# Side-chain swaps at the interface between a minibinder and a YceD family protein

The target was a YceD family protein from Thermithiobacillus. Its binding site spanned helices, strands and loops, and combined an acidic stretch with patches of nonpolar side chains. The binder was a 67-residue minibinder with two helices.

Target sequence: MLKTDAKWLDLRQIGERQETLAGQVSTAAMHRLRTVLTQVPPVVEVDLRLRREQAVVVAGGEIRLDGGIQCQRCLGDMPLLLVAPVHSGITASETLIGRMDESLEPVLVEGDRLELSAWVEDEILLSLPIAPMCTAWTGGVCPVSGIEPAVPAT

Starting binder sequence: NSKLIKEIEELQEKYRKARKELFEIFAEMKKSGKRPDSKKLSKKIKEYKEAKKELIEKIFEYFEENQ

Co-folded model of the target and the binder:
């Protein structure tokens, strides 16, 4: 069982048998994420399975964040219920990228460890919606603010 | 704001293209049985890593400037 409160994910501890990384990861050290969100949760939820396949650590699952972000239409706060999928091949070796299934996202590390909070933060940032707006808005009145923006959606 | 959104979209495409080209090198190696030129492989890996880094940095800058 891999621990979600560890600073480092030690890749040498992950063999061919599937390991689980499930639970809460603190956002206290996720400074970029804390700047981006208008409501920052104290933790994010991770549910990841990791195993070594052909010398590469394959990580699959998801990261869930329940926070708040600024709506780019009305500029008010809106909830952000983000599910960031993880489907990554983690390796220190550039040539081992050729051994991974091409559906995997390569994650190149230095040494035999990965900083857990930084990796989770990167995955979340990459999954953020571009120009976040209230998810139900299809034109007309913004369902979060009740304001009808003057500029059409396109 | 529309300029910043277009910059993020362009970096997303650059990132997707760099990832695709990286895997194409390995796909060609598997079909031909020949290893790629080490300089070409190293260049594509660098392009992929930089494209990912640039995208993340621009996303962060976008949200920082809009608050």
């Amino acid at each position: 069982m891999l621990k979600t409160d560890a600073k480092w994910l030690d890749l040498r501890q992950i063999g061919e048998r599937q390991e689980t990384l499930a639970g809460q990861v603190s956002t206290a050290a996720m400074h970029r994420l804390r700047t981006v969100l208008t409501q920052v949760p104290p933790v994010v939820e991770v549910d990841l399975r990791l195993r070594r396949e052909q010398a590469v650590v394959v990580a699959g699952g998801e990261i869930r964040l329940d926070g708040g972000i600024q709506c780019q239409r009305c500029l008010g706060d809106m909830p952000l219920l983000l599910v960031a999928p993880v489907h990554s091949g983690i390796t220190a070796s550039e040539t081992l990228i050729g051994r991974m299934d091409e559906s995997l996202e390569p994650v190149l590390v230095e040494g035999d460890r990965l900083e857990l909070s930084a990796w989770v933060e990167d995955e979340i940032l990459l999954s953020l919606p571009i120009a976040p707006m209230c998810t139900a808005w299809t034109g007309g009145v913004c369902p979060v603010s009740g304001i009808e923006p003057a500029v059409p959606a396109t | 704001n529309s300029k910043l959104i277009k910059e993020i979209e362009e970096l997303q495409e650059k990132y997707r293209k760099a990832r695709k080209e990286l895997f194409e090198i390995f796909a060609e190696m598997k079909k031909s049985g020949k290893r790629p030129d080490s300089k070409k492989l190293s260049k594509k890996i660098k392009e992929y890593k930089e494209a990912k880094k640039e995208l993340i940095e621009k996303i962060f800058e976008y949200f920082e400037e809009n608050q």

Every structure and binding outcome described here was predicted by computation, and none was measured. Each mutant was built on and compared with the current lead, the best design up to that point.

## The two ends of the interface

The N66L mutant was expected to bind far more tightly than the starting design. Near the end of the binder's second helix, Asn66 had only grazed target Gln70 and Gln72, whereas leucine packed against Gln72. Binder Phe60 also gained contact with target Val36, while binder Tyr62 lost its hydrogen bond to target Gln72. Better nonpolar packing plausibly outweighed that loss, and N66L was carried forward.

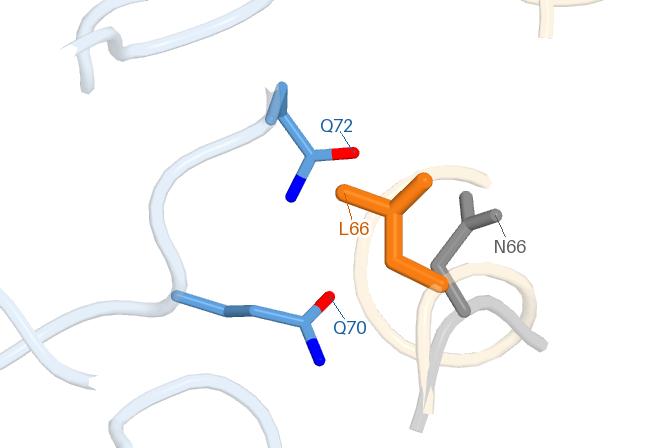
N66L beside target Gln70 and Gln72, with the old side chain in gray, the new one in orange and target residues in blue. Here and below, any dashes link polar atoms that lie close in one sampled model; the text goes by what most predictions agree on, which may be fewer bonds.

With A27R/K40I/E64V, the complex was predicted to form far more readily. In the first helix, Ala27 had made no steady contact, but the longer, positively charged arginine formed a salt bridge with target Glu102. In the second helix, position 40 stayed off the target and Val64 only brushed target Thr35. The salt bridge was the most visible explanation, although no swap was tested alone. All three joined N66L in the current lead.

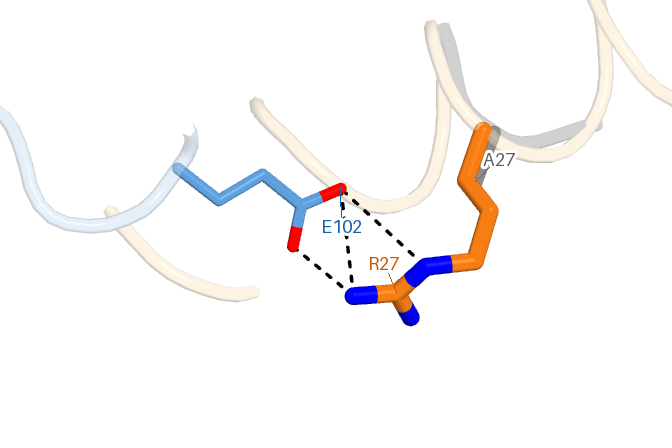
A27R beside target Glu102.

## Contacts along target residues 94 to 108

F26I was likely a wash for predicted binding. Phe26, in the first helix, had rested against target Thr95, Ile97 and Gly98, and the smaller isoleucine kept only Gly98. Nearby contacts shifted, with binder Lys30 moving its hydrogen bond from the backbone of target Gly98 to that of Met100 and also reaching target Arg99. These changes may have compensated, but the swap was not kept.

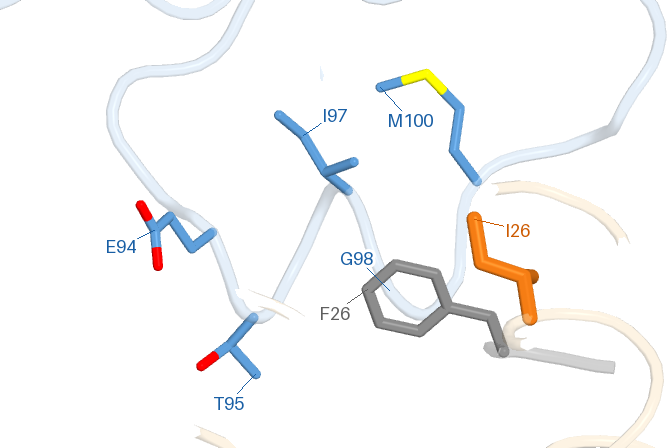
F26I with target Thr95, Ile97, Gly98 and Met100.

In models of the complex, the K49R mutant bound about as favorably as the current lead. Lysine and arginine both lay against target Leu108 from the second helix, consistent with their similar long, positively charged side chains. New polar contacts from binder Ser42 to target Glu94 and from binder Lys52 to target Glu105 brought no evident benefit, and Lys49 stayed.

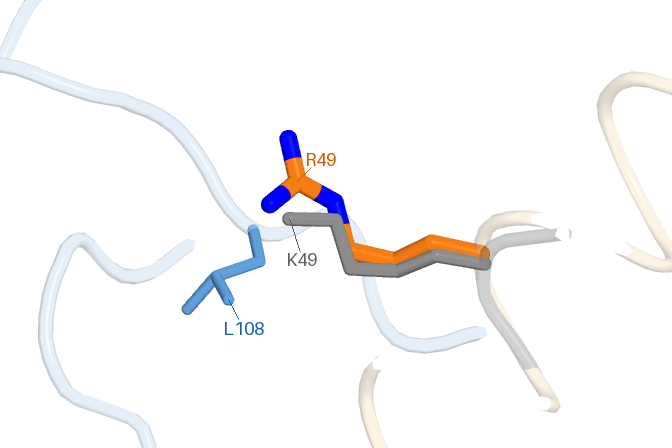
K49R beside target Leu108.

For Y48H, the computed verdict was a roughly equivalent binder. Like tyrosine, histidine at this second-helix position hydrogen-bonded to target Glu105 and lay against target Pro106, although the bond to the Pro106 backbone disappeared. A ring bearing a hydrogen-bond donor appeared sufficient here. The lead retained Tyr48.

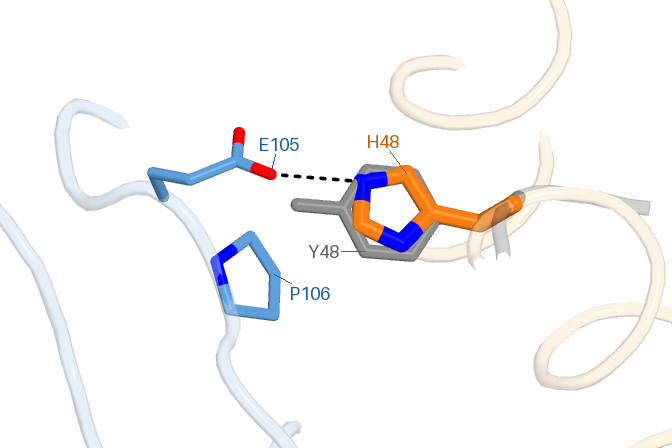
Y48H with target Glu105 and Pro106.

## Aromatic side chains and their neighbors

The F63Q mutant was expected to bind far more weakly than the current lead. From the second helix, Phe63 had nestled among target Val36, Ile69, Leu128, Ile130 and Pro132. Glutamine kept only Val36 and added a hydrogen bond to the backbone of target Pro129. That bond apparently could not replace an aromatic ring in a hydrophobic pocket, and the swap was dropped.

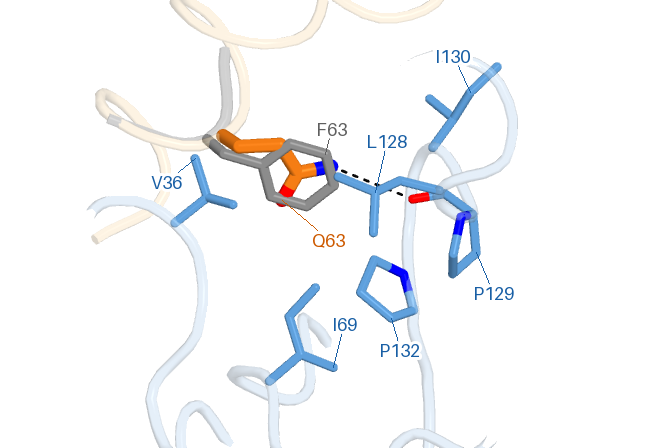
F63Q among target Val36, Ile69, Leu128, Pro129, Ile130 and Pro132.

After L41S/K49Y/L66Q, all in the second helix, the complex was predicted to form less readily. Ser41 lost leucine's faint contact with target Thr95, and Gln66 still met target Gln72. Tyr49 went beyond lysine's packing against target Leu108, hydrogen-bonding to the backbone from Pro106 to Leu108. However, binder Phe23 and Phe26 lost contact with target Ile97 and Thr95, respectively. Replacing leucines with polar residues may have cost more than tyrosine supplied, but the effects could not be separated. None was kept.

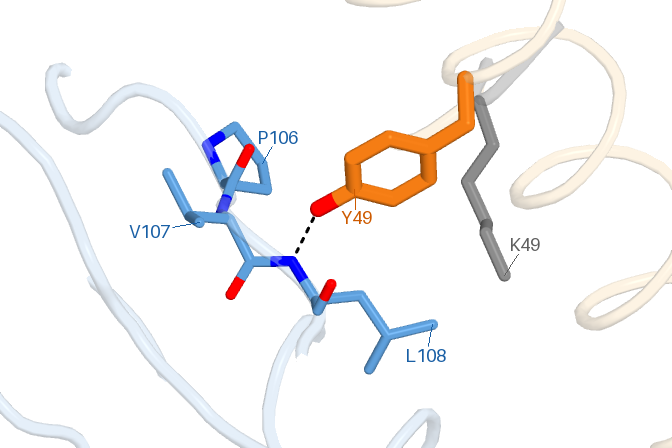
K49Y with target Pro106, Val107 and Leu108.

K49E/Y62V/L66F was likely a setback for predicted binding. Glu49 and Phe66 preserved the contacts with target Leu108 and Gln72, respectively. Val62, late in the second helix, lost both tyrosine's packing against target Ile130 and its hydrogen bond to that backbone. This loss was one possible cause, and added negative charge near an acidic surface was another. The lead was unchanged.

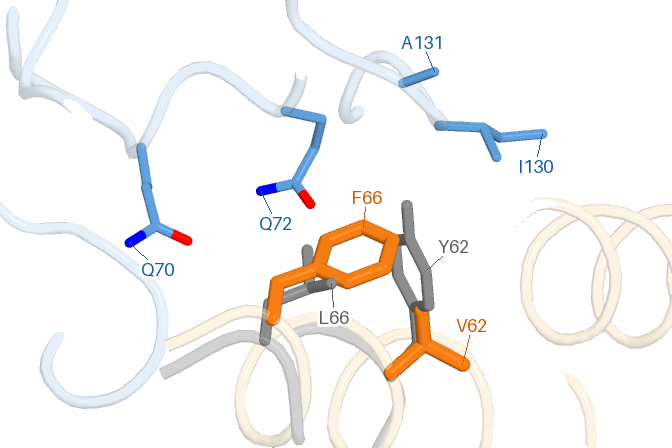
L66F and Y62V with target Gln70, Gln72, Ile130 and Ala131.

In the modeled complex, the F23H/R35N/Y62L mutant bound far less favorably than the current lead. Phe23, in the first helix, had contacted target Ile97, Met100, Glu102 and Pro106, whereas histidine kept only Glu102, adding a hydrogen bond to its backbone. Leu62 lacked tyrosine's hydrogen bond and scarcely reached target Ile130. Binder loop position 35 made no steady contact in either form. Reduced packing at both aromatic positions could have contributed, and the mutant was set aside.

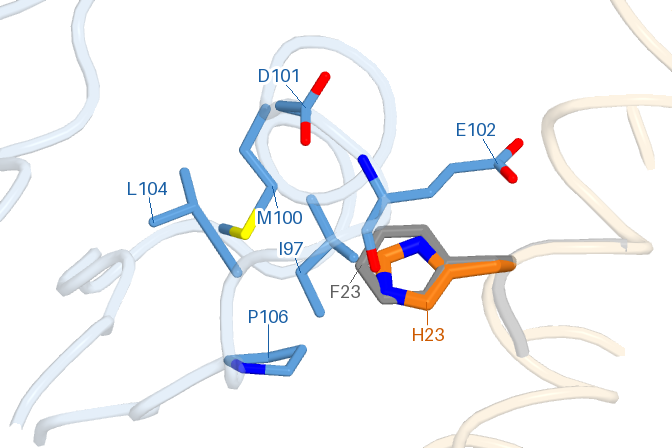
F23H with target Ile97, Met100, Glu102 and Pro106.

For F23W/F60S/L66Y, the computed verdict was a severely impaired binder. Trp23 spread over target Gly98 and Asp101 but lost Pro106, and Tyr66 met target Gln70 instead of Gln72. In the second helix, Phe60 had covered target Arg32, Thr35 and Val36, which the small, polar serine only skimmed. Uncovering that patch was a plausible cause, although the larger rings may also have fitted poorly. None of the swaps was retained.

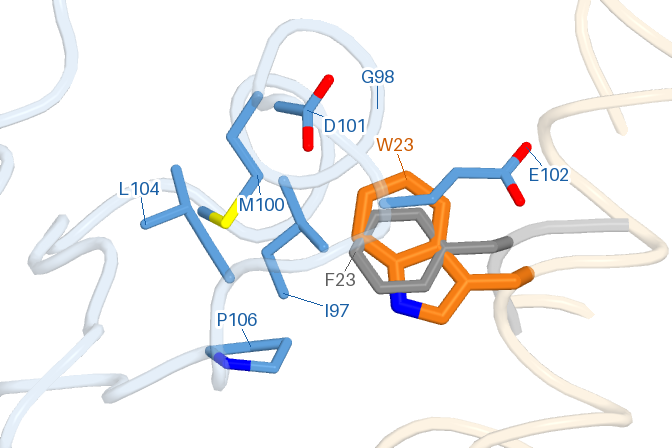
F23W with target Ile97, Gly98, Met100, Asp101, Glu102 and Pro106.

## The second helix and the C-terminus

The I56L mutant was expected to bind about as tightly as the current lead. Both isomers packed against target Asp122, Leu125 and Leu126, suggesting that this helical surface accepted either branching pattern in a nonpolar side chain of that size. Ile56 remained.

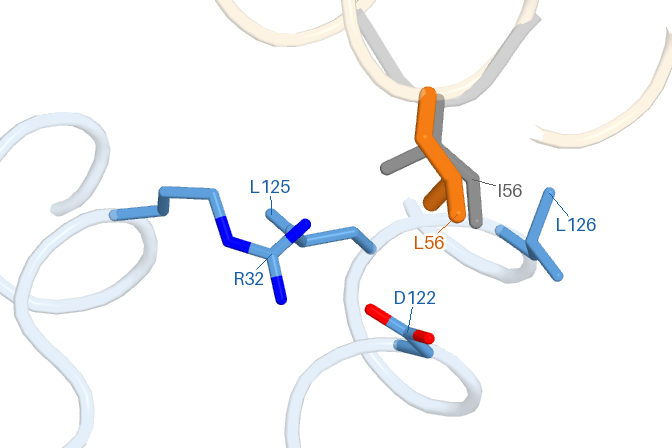
I56L with target Asp122, Leu125 and Leu126.

With F60Y, the complex was predicted to form about as readily as before. Tyrosine covered target Arg32, Thr35 and Val36 just as phenylalanine had. The shared ring probably supplied the packing, while the hydroxyl found no new partner on the target. The lead kept Phe60.

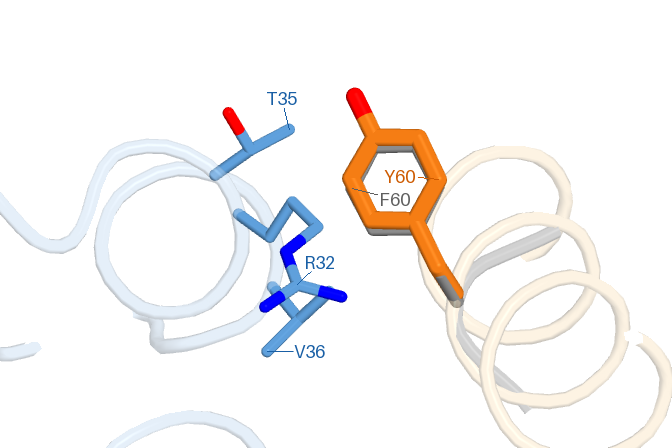
F60Y with target Arg32, Thr35 and Val36.

L66H was likely a setback, judging by predicted binding. Histidine still lay against target Gln72, but binder Tyr62 lost its hydrogen bond to the backbone of target Ile130. Together with the earlier gain over asparagine, this suggested that an aliphatic side chain suited position 66 better than a polar one. Leu66 stayed.

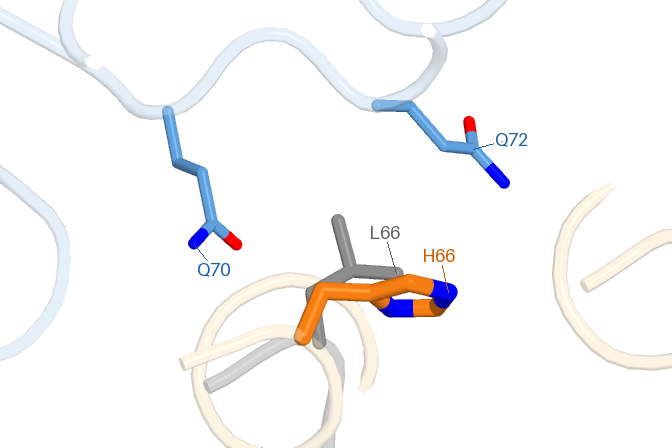
L66H beside target Gln70 and Gln72.

In models of the complex, the Q67F mutant bound less favorably than the current lead. The binder's terminal glutamine had hydrogen-bonded to the backbone of target Thr35 and Val36. Phenylalanine instead packed against target Val36, Thr38 and Gln70, while binder Tyr62 moved its hydrogen bond from the backbone of target Ile130 to that of Ala131. The new packing apparently did not repay the lost polar contacts, and the swap was not adopted.

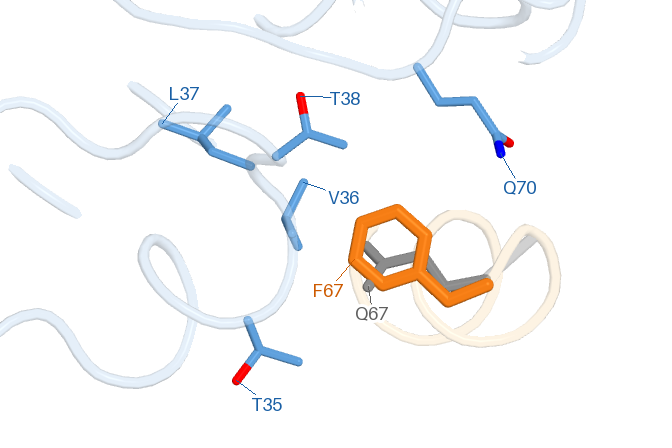
Q67F with target Thr35, Val36, Thr38 and Gln70.

## Nonpolar contacts on both helices

For F23R, the computed verdict was a greatly weakened binder. Arginine contacted target Glu102 and hydrogen-bonded to its backbone, but gave up phenylalanine's packing against target Ile97, Met100 and Pro106. The same pattern had appeared with histidine, suggesting that this position needed a well-fitting nonpolar ring despite the acidic residues nearby. Phe23 was retained.

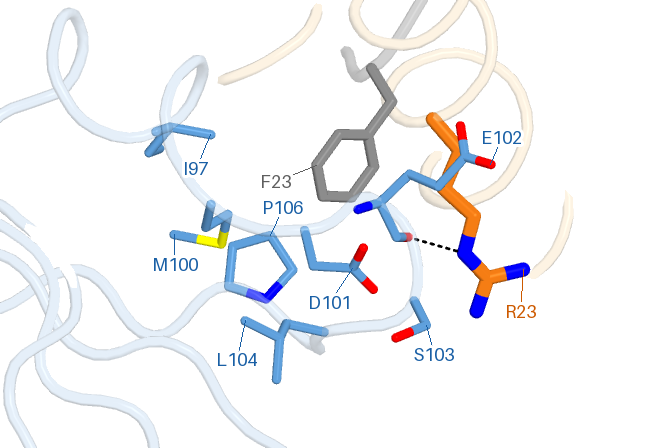
F23R with target Ile97, Met100, Glu102 and Pro106.

The F26L/R27F/F63N mutant was expected to bind far more weakly than the current lead. It could not be placed reliably on the target, so its contacts were unknown. The swaps removed the ring lying against target Thr95, Ile97 and Gly98, the charge paired with target Glu102, and the ring in the hydrophobic pocket. The F63Q result made F63N a reasonable suspect without excluding the others. The lead was unchanged.

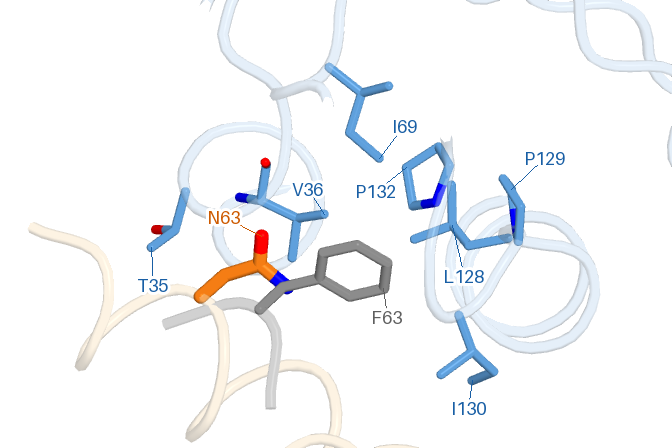
F63N with target Val36, Ile69, Leu128, Ile130 and Pro132.

After I56Q, the complex was predicted to form far less readily. Glutamine kept isoleucine's contact with target Leu126 but lost Asp122 and Leu125, and binder Phe63 no longer reached target Pro132. Since leucine had been tolerated, the penalty probably came from placing a polar amide against the target's leucines. The swap was discarded.

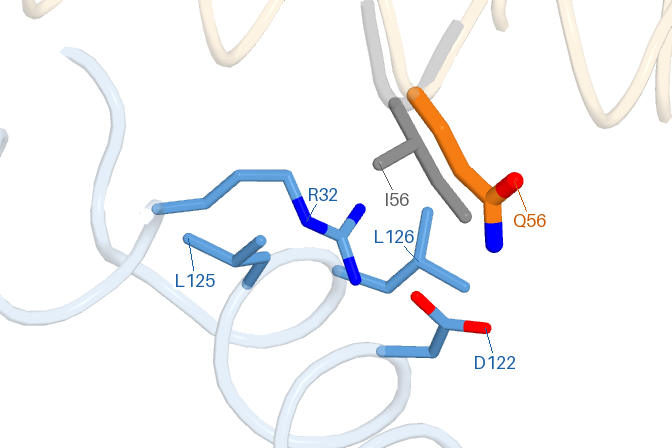
I56Q with target Asp122, Leu125 and Leu126.

## The whole interface

The best design overall carried A27R/K40I/E64V/N66L. It was predicted to bind far better than the starting design, and its interface was modeled with confidence.

Final binder sequence: NSKLIKEIEELQEKYRKARKELFEIFREMKKSGKRPDSKILSKKIKEYKEAKKELIEKIFEYFVELQ

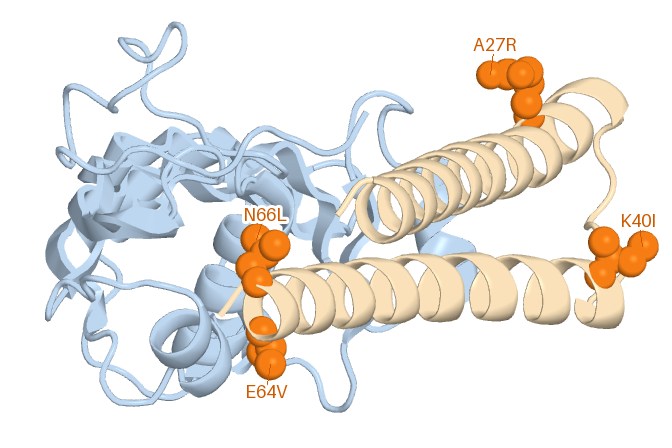
The final complex, with the target in pale blue, the binder in pale orange and the side chains that differ from the start as orange spheres.

The predictions favored nonpolar anchors on both binder helices: Phe23 against target Ile97, Met100 and Pro106, isoleucine or leucine at position 56 against target Leu125 and Leu126, and Phe63 in the pocket around target Ile69 and Leu128. A single polar swap at any of these carried a large predicted penalty.

Around those anchors, the models preferred leucine at binder position 66 and a hydrogen-bonding glutamine at 67. Binder Arg27 opposite target Glu102 and binder Tyr62 against target Ile130 also appeared useful, although that evidence came only from combined swaps. Binder position 60 accepted phenylalanine or tyrosine, 48 tyrosine or histidine, 26 phenylalanine or isoleucine, and 49 lysine or arginine. Above all, the predictions argued against trading well-fitted nonpolar packing for an extra hydrogen bond or a complementary charge.